A tyrosine on an exposed strand marks this site on the crossover junction endodeoxyribonuclease RuvC, with a helix on one side and a proline-rich loop on the other. The starting design, a 70-residue minibinder, pairs its fourth strand with that strand and lays its own helix against the target's. All structures here are predicted, and every effect reflects a model's rating of the interface rather than a measurement.

Target sequence: MRIIGIDPGVGRVGYGVVEADGDRWRAIAYGVIATEPGRRPADRLLAIAEALEALLRQTDPQAAAVERLFFKANVTTAMAVSEARGVILLVLGRRGLNVAEYTPTEVKQAIAGNGRADKGQMQAMVRLLLGLPAPPAPDDAADALALALAHGQRFRFDRRIAAGGRGEEAARRV

Starting binder: SKEVEIEKDEDGLEIEKLEYDSDEELLTAEIKGGGATLEVYAFVDEEEKEEAKSFFRKIARSYNELIKAR

Folding the sequences together gives this model.
């Protein structure tokens, strides 16, 4: 079970791929898609699409988690992030991936058990959940890993609920 | 201790700063092309290092193929 997390941003798109490893998660690959400033917007969006597709071909995730769009910057930045997010969703959709969306609060709640966790608490929990020797960097990539882990935790919870209710499903609701 | 490589022999692909830090067990690469840099990281031990480099090269090849298909 592999999950890709994606943190859309202006000029930098964070990504992180995690894989289930027993009761834990392992980071397969993570990083940033950084587009060159000064290029035409369409060319920058194309580069995002091509880089993401290359990652998906090699990592073959079964699910994706994307940050739910929140506008914390000026209108111009918000529009650029929204455009990048649209391209990301299109690429994921072409591959038939189910995309879950998470707010920063939902990620913090899933990862740290506290929707108001600070950056240091989030970094520590991501390191712990992945069994890493140090907190992952840069921040864009770390945020994407957190999205993937938040979805991974939700996926395991949903499977446990379904497994607990499998007896009811086996008794045939339909 | 760090290992730093610049690889330009993968059929015209350019991986810059392919670097392994044995103390941090971290492989890092930058794949440049098509108007972007794809930064890739993986935590791997010495036994996994060469397989991880091969994996990064496969990503670079896939990216280059997509750029060429424009």

Names such as Y30 denote target residues, while numbered positions belong to the binder.

Trial 1 changes E to I at position 14, F to L at 55, S to T at 62 and I to V at 67. Position 14 has no steady contact, the phenylalanine meets I28 and Q58, the serine touches A54 and hydrogen-bonds to Q58, and the isoleucine grazes E50. The variant scores above the start and becomes the current lead. Leucine loses I28, while threonine keeps the serine's contacts and adds R57. Its extra methyl may help, though no edit is isolated.

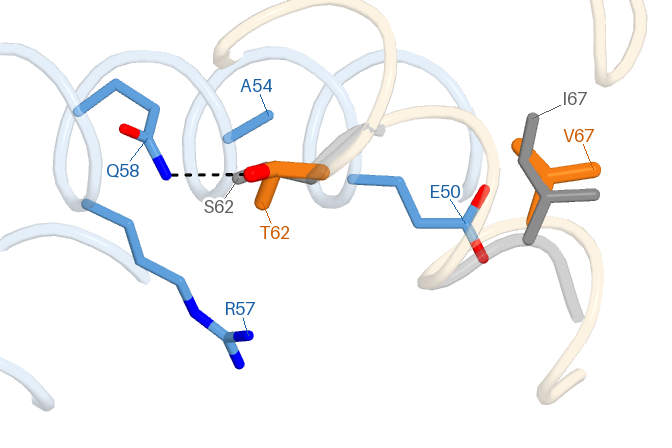
S to T at 62 and I to V at 67 near E50, A54, R57 and Q58, with old side chains gray, new ones orange and target residues blue. Dashes in these pictures mark polar contacts in a single prediction; a bond that most other predictions lack is treated as absent in the text.

Trial 2 changes A to Y at position 36, T to S at 37, E to D at 39 and K to Q at 58. The old residues respectively touch T35, pair with A34's backbone, salt-bridge R12 while bonding to Y15 and V32, and touch Q58. Binding is predicted to be worse. Tyrosine adds R39, D43, R44 and A47, but the shorter aspartate loses R12 and position 35 trades its backbone bond with E36 for one with R39. The large ring may displace that loop.

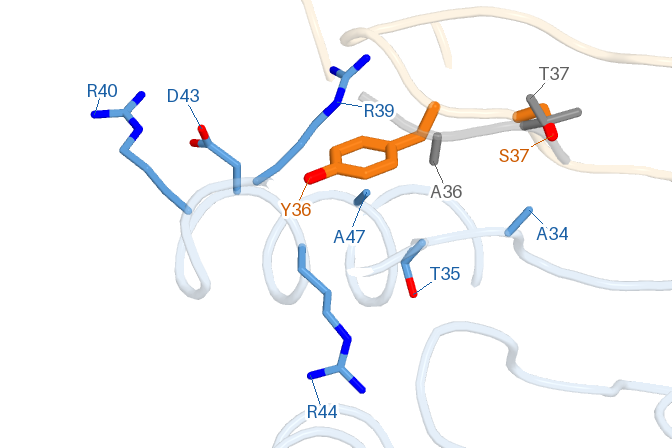
A to Y at 36 and T to S at 37 near A34, T35, R39 and A47.

Trial 3 changes E to L at position 16, A to I at 36, V to I at 40 and A to S at 60. The alanine at 36 touches T35, the valine grazes Y15, A29 and Y30, and the others lack steady contacts. The calculation favors this set, which becomes the current lead. Isoleucine at 36 adds I33, A34 and A47, plausibly covering nonpolar surface, although position 39 loses its salt bridge to R12.

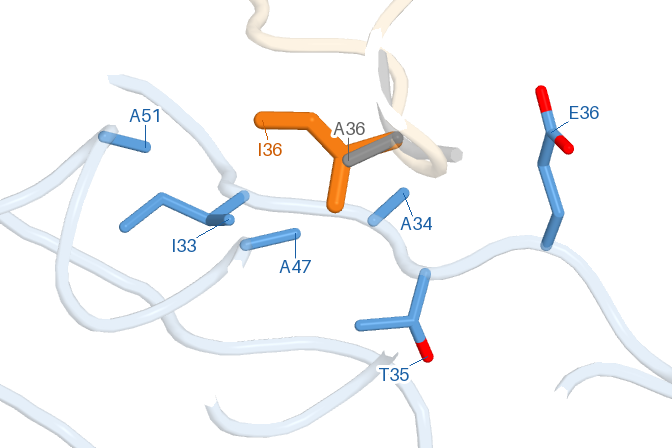
A to I at 36 near I33, A34, T35 and A47.

Trial 4 changes A to W at position 42, E to R at 48, K to L at 58 and I to F at 59. The alanine grazes I28 and Y30, the glutamate is away from the interface, the lysine meets Q58, and the isoleucine rests on A54, L55 and Q58. The variant scores far below the current lead, with no reliable placement on the target. The added rings may crowd the interface.

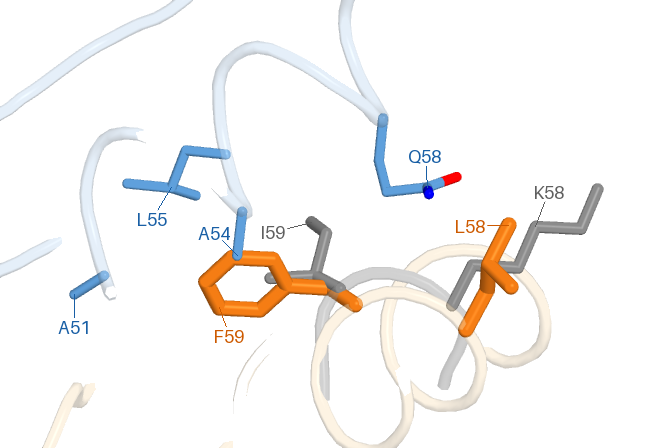
I to F at 59 and K to L at 58, overlaid on the earlier pose near A54, L55 and Q58.

Trial 5 changes Y to F at position 41, I to G at 59, L to I at 66 and R to M at 70. The tyrosine pairs with Y30's backbone and lies against Y30, G31 and P138. The other three line the target helix, where the arginine salt-bridges E50. By the model, binding is much less likely, and the arrangement is uncertain. Glycine removes packing and may weaken the binder's helix.

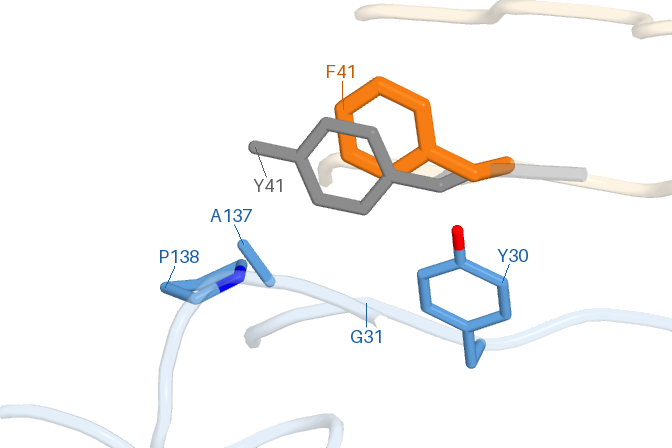
Y to F at 41 near Y30, G31 and P138.

Trial 6 changes G to P at position 34, L to V at 38, I to V at 40 and R to K at 70. The glycine grazes A47, the leucine contacts Y15 and I33, the isoleucine brushes the target strands, and the arginine meets L46 and E50. The result scores about level, so the current lead stays. Valine at 38 loosens its contacts and lysine loses the salt bridge, while position 34 gains a backbone bond to R39. Either the losses are minor or that gain offsets them.

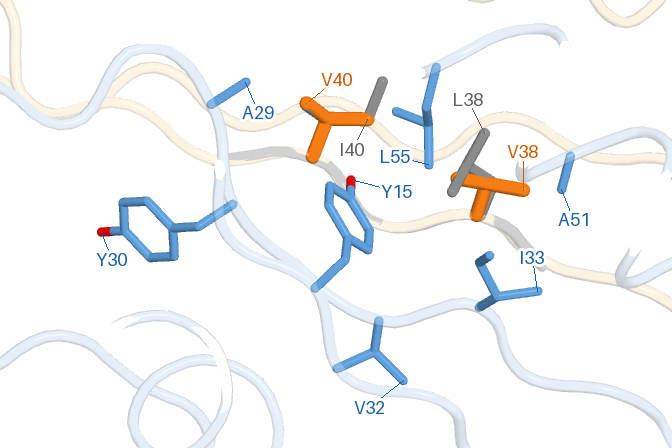
L to V at 38 and I to V at 40 near Y15, Y30 and I33.

Trial 7 changes G to D at position 35, Y to R at 41, E to Y at 48 and Y to N at 63. The glycine bonds to E36's backbone, position 48 is free of the target, and the tyrosines cover Y30, G31 and P138 (41) and E50 and A51 (63). The set is computed to be strongly unfavorable, with no dependable complex. Losing both rings probably strips away important packing.

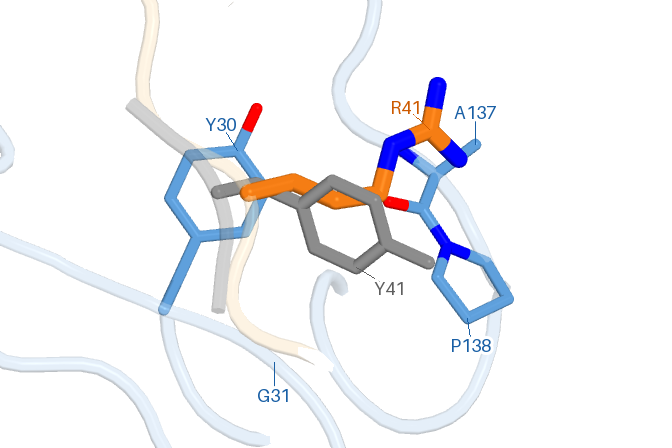
Y to R at 41, overlaid on the earlier pose near Y30, G31 and P138.

Trial 8 changes L to T at position 38, E to Y at 39, F to M at 43 and Y to D at 63. These contact, in order, Y15 and I33; Y15 and V32; Y30 and L132 through A134; and E50 and A51. Predicted binding is far worse, and docking is uncertain. Aspartate may repel E50, and threonine offers less nonpolar surface.

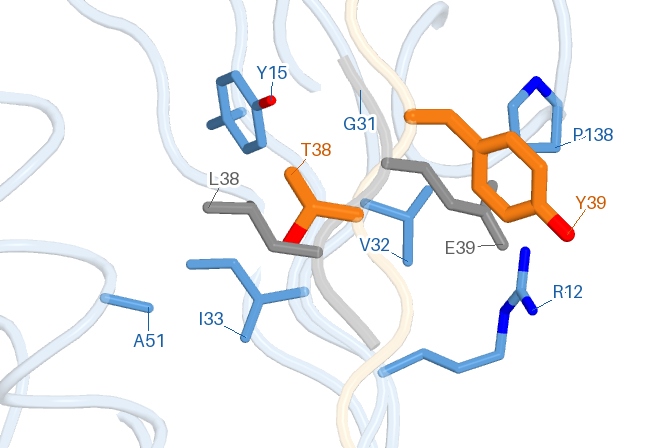
E to Y at 39 and L to T at 38 near Y15, V32 and I33.

Trial 9 changes E to R at position 39, Y to L at 41, L to M at 66 and V to A at 67. The first two pair with the target strand, the leucine covers E50, E53 and A54, and the valine grazes E50. The calculation disfavors the variant. Backbone pairing survives, but position 41 loses G31 and P138, and 43 loses Y30 and A134. Leucine apparently cannot span what the ring covers.

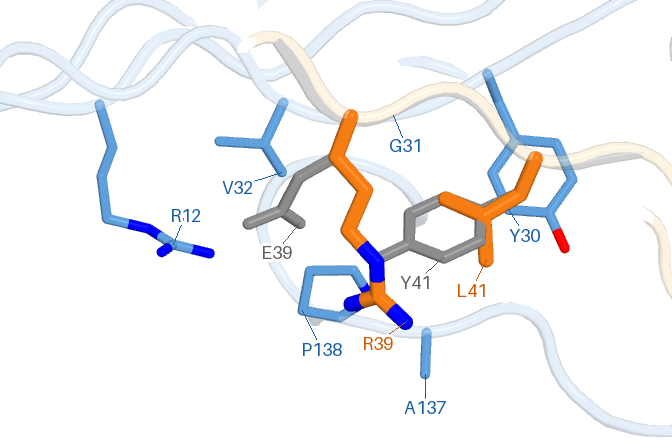
Y to L at 41 and E to R at 39 near Y30, V32 and P138.

Trial 10 changes I to Y at position 40, E to D at 48, L to Y at 55 and R to E at 70. The isoleucine grazes Y15, A29 and Y30, position 48 has no partner, the leucine meets Q58, and the arginine bridges to E50. The design scores far below the current lead and cannot be placed reliably. Crowding at 40 and repulsion between glutamate and E50 are plausible causes.

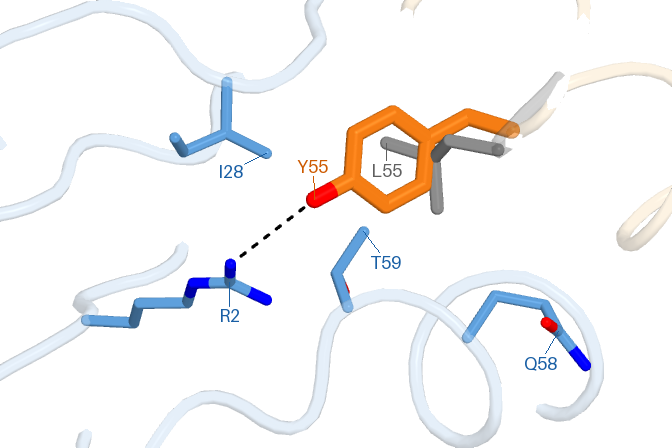
L to Y at 55 near I28, Q58 and T59.

Trial 11 changes L to Y at position 38, Y to Q at 41, F to V at 56 and L to F at 66. The originals touch Y15 and I33; Y30, G31 and P138; A29, lightly; and E50, E53 and A54. The model makes binding much less likely. Tyrosine and glutamine form hydrogen bonds to the backbones of A51 and A137, and phenylalanine adds R57, but position 41 again loses G31 and P138. The smaller valine may also loosen the binder's core.

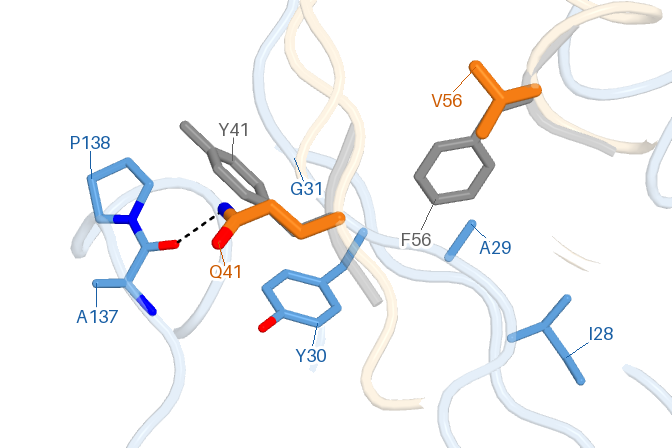
Y to Q at 41 and F to V at 56 near A29, Y30, A137 and P138.

Trial 12 changes E to H at position 39, I to W at 40, L to W at 66 and R to I at 70. The first two lie along the target strands, and the others meet its helix around E50. This combination is computed to be highly unfavorable, leaving the complex ill-defined. The tryptophans may simply be too large.

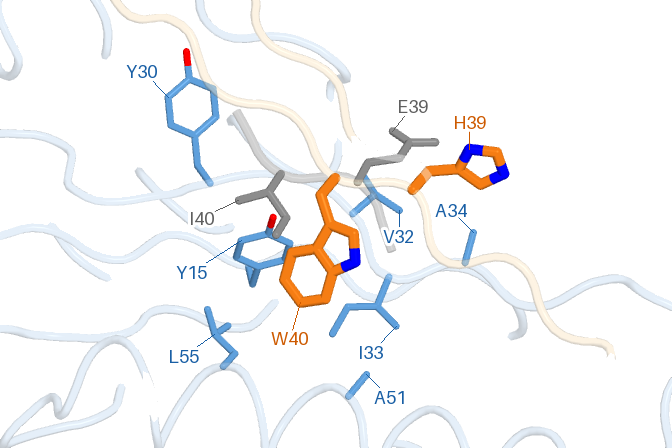
E to H at 39 and I to W at 40 near Y15, Y30 and V32.

Trial 13 changes E to D at position 24, E to Y at 48, L to A at 55 and R to K at 70. Position 24 grazes P133, 48 lacks a partner, 55 meets Q58, and 70 meets L46 and E50. The variant is predicted to bind worse. Alanine hardly reaches Q58, lysine loses E50, and position 43 loses Y30 and A134. Since trial 6 tolerates the lysine, the other edits are likelier causes.

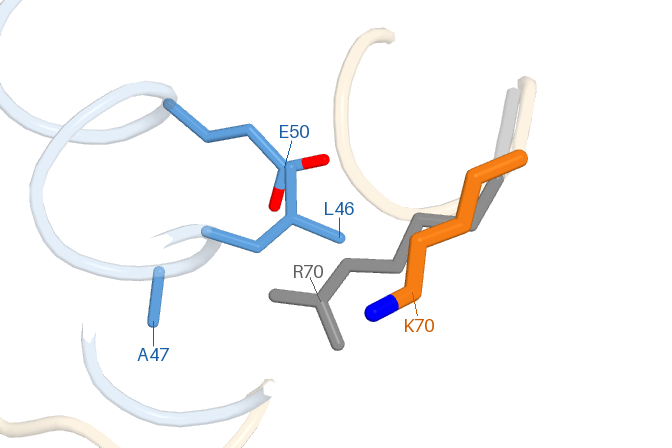
R to K at 70 near L46, A47 and E50.

Trial 14 changes K to E at position 8, I to T at 15, S to E at 54 and R to K at 61, none of which steadily touches the target. The calculation is essentially indifferent, and the current lead stays. The replacements also remain out of contact, which probably explains the tie.

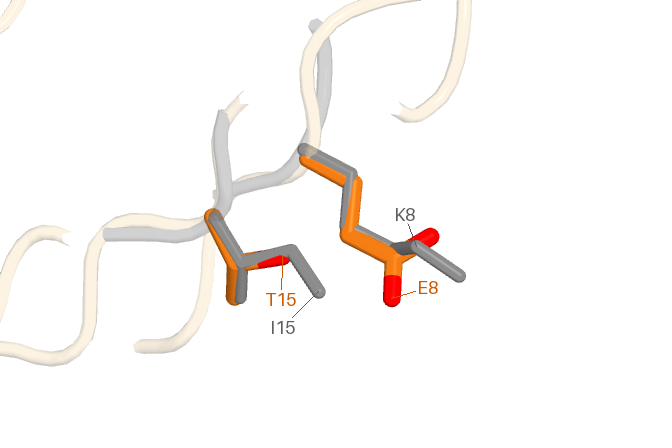
K to E at 8 and I to T at 15, with no target residue close enough to draw.

Trial 15 changes L to I at position 26, I to K at 36, Y to V at 41 and Y to W at 63. The leucine grazes Y30, the isoleucine covers I33 through T35 and A47, and the tyrosines lie against Y30, G31 and P138 (41) and E50 and A51 (63). The set is strongly disfavored, with no trustworthy placement. Valine probably covers too little, and lysine brings charge to a largely nonpolar patch.

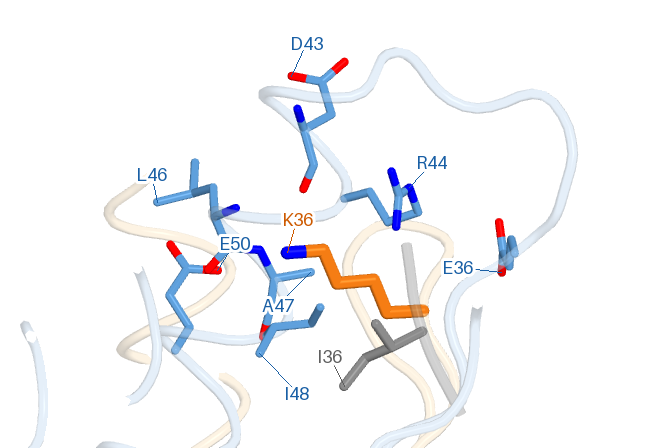
I to K at 36, overlaid on the earlier pose near E36, D43 and A47.

Trial 16 changes I to A at position 36, I to V at 40, S to A at 60 and V to I at 67, restoring starting residues. Position 36 covers I33 through T35 and A47, 40 and 67 touch lightly, and 60 has no steady contact. Predicted binding is about unchanged, and the current lead stays. Alanine keeps only T35, while isoleucine at 67 settles on E50. The packing at 36 thus seems dispensable or compensated, so the contacts do not clearly explain trial 3's gain.

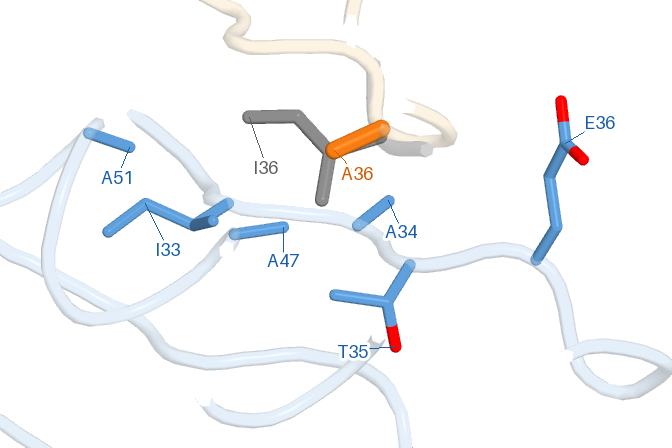
I to A at 36 near I33, T35 and A47.

Trial 17 changes F to W at position 56, K to H at 58, T to S at 62 and V to Y at 67. The phenylalanine grazes A29, the lysine meets Q58, the threonine contacts A54, R57 and Q58, and the valine brushes E50. The variant scores far below the current lead. Serine loses R57, position 36 loses A34 and 43 loses Y30. These modest shifts hardly explain so large a drop, though tryptophan may strain the core.

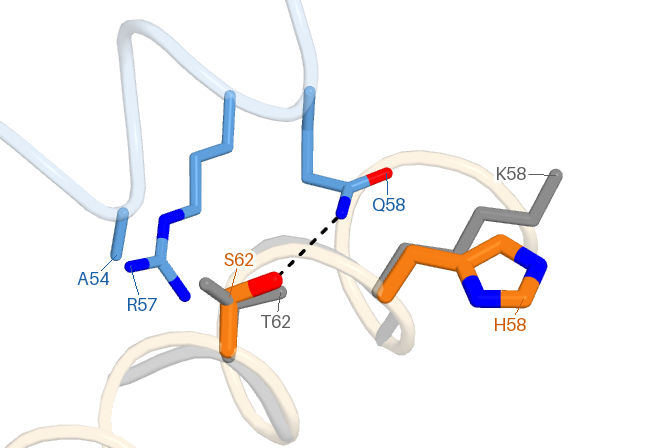
T to S at 62 and K to H at 58 near A54, R57 and Q58.

The best design is that of trial 3, which also carries the edits of trial 1. It scores above the start, and its interface is predicted with confidence.

Final binder: SKEVEIEKDEDGLIILKLEYDSDEELLTAEIKGGGITLEIYAFVDEEEKEEAKSLFRKISRTYNELVKAR

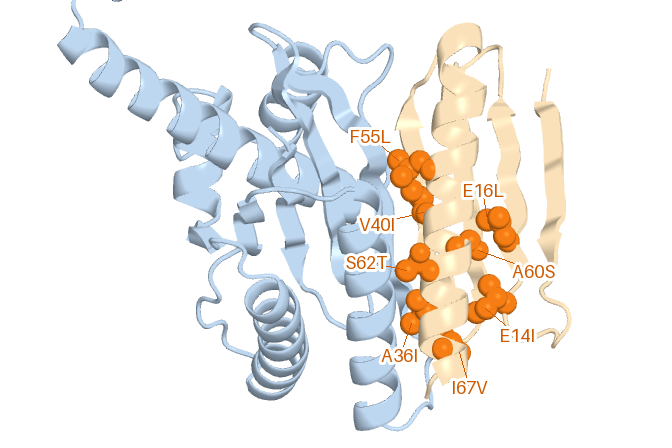
The final complex, with the target pale blue, the binder pale orange and side chains that differ from the start as orange spheres.

The predictions favor a binder whose backbone pairs with E36, A34, V32 and Y30 through positions 35, 37, 39 and 41. They favor tyrosine at 41 over G31 and P138, phenylalanine at 43 between Y30 and the proline-rich loop, and modest nonpolar side chains at 36, 38 and 40. Against the target helix, the preferred pattern is leucine at 55, isoleucine at 59, threonine at 62, tyrosine at 63 and leucine at 66, with arginine or possibly lysine at 70. The calculations argue against replacing either tyrosine, adding large rings at 40, 42 or 66, and placing acids opposite E50. Because every trial combines edits, these single-position preferences remain inferences.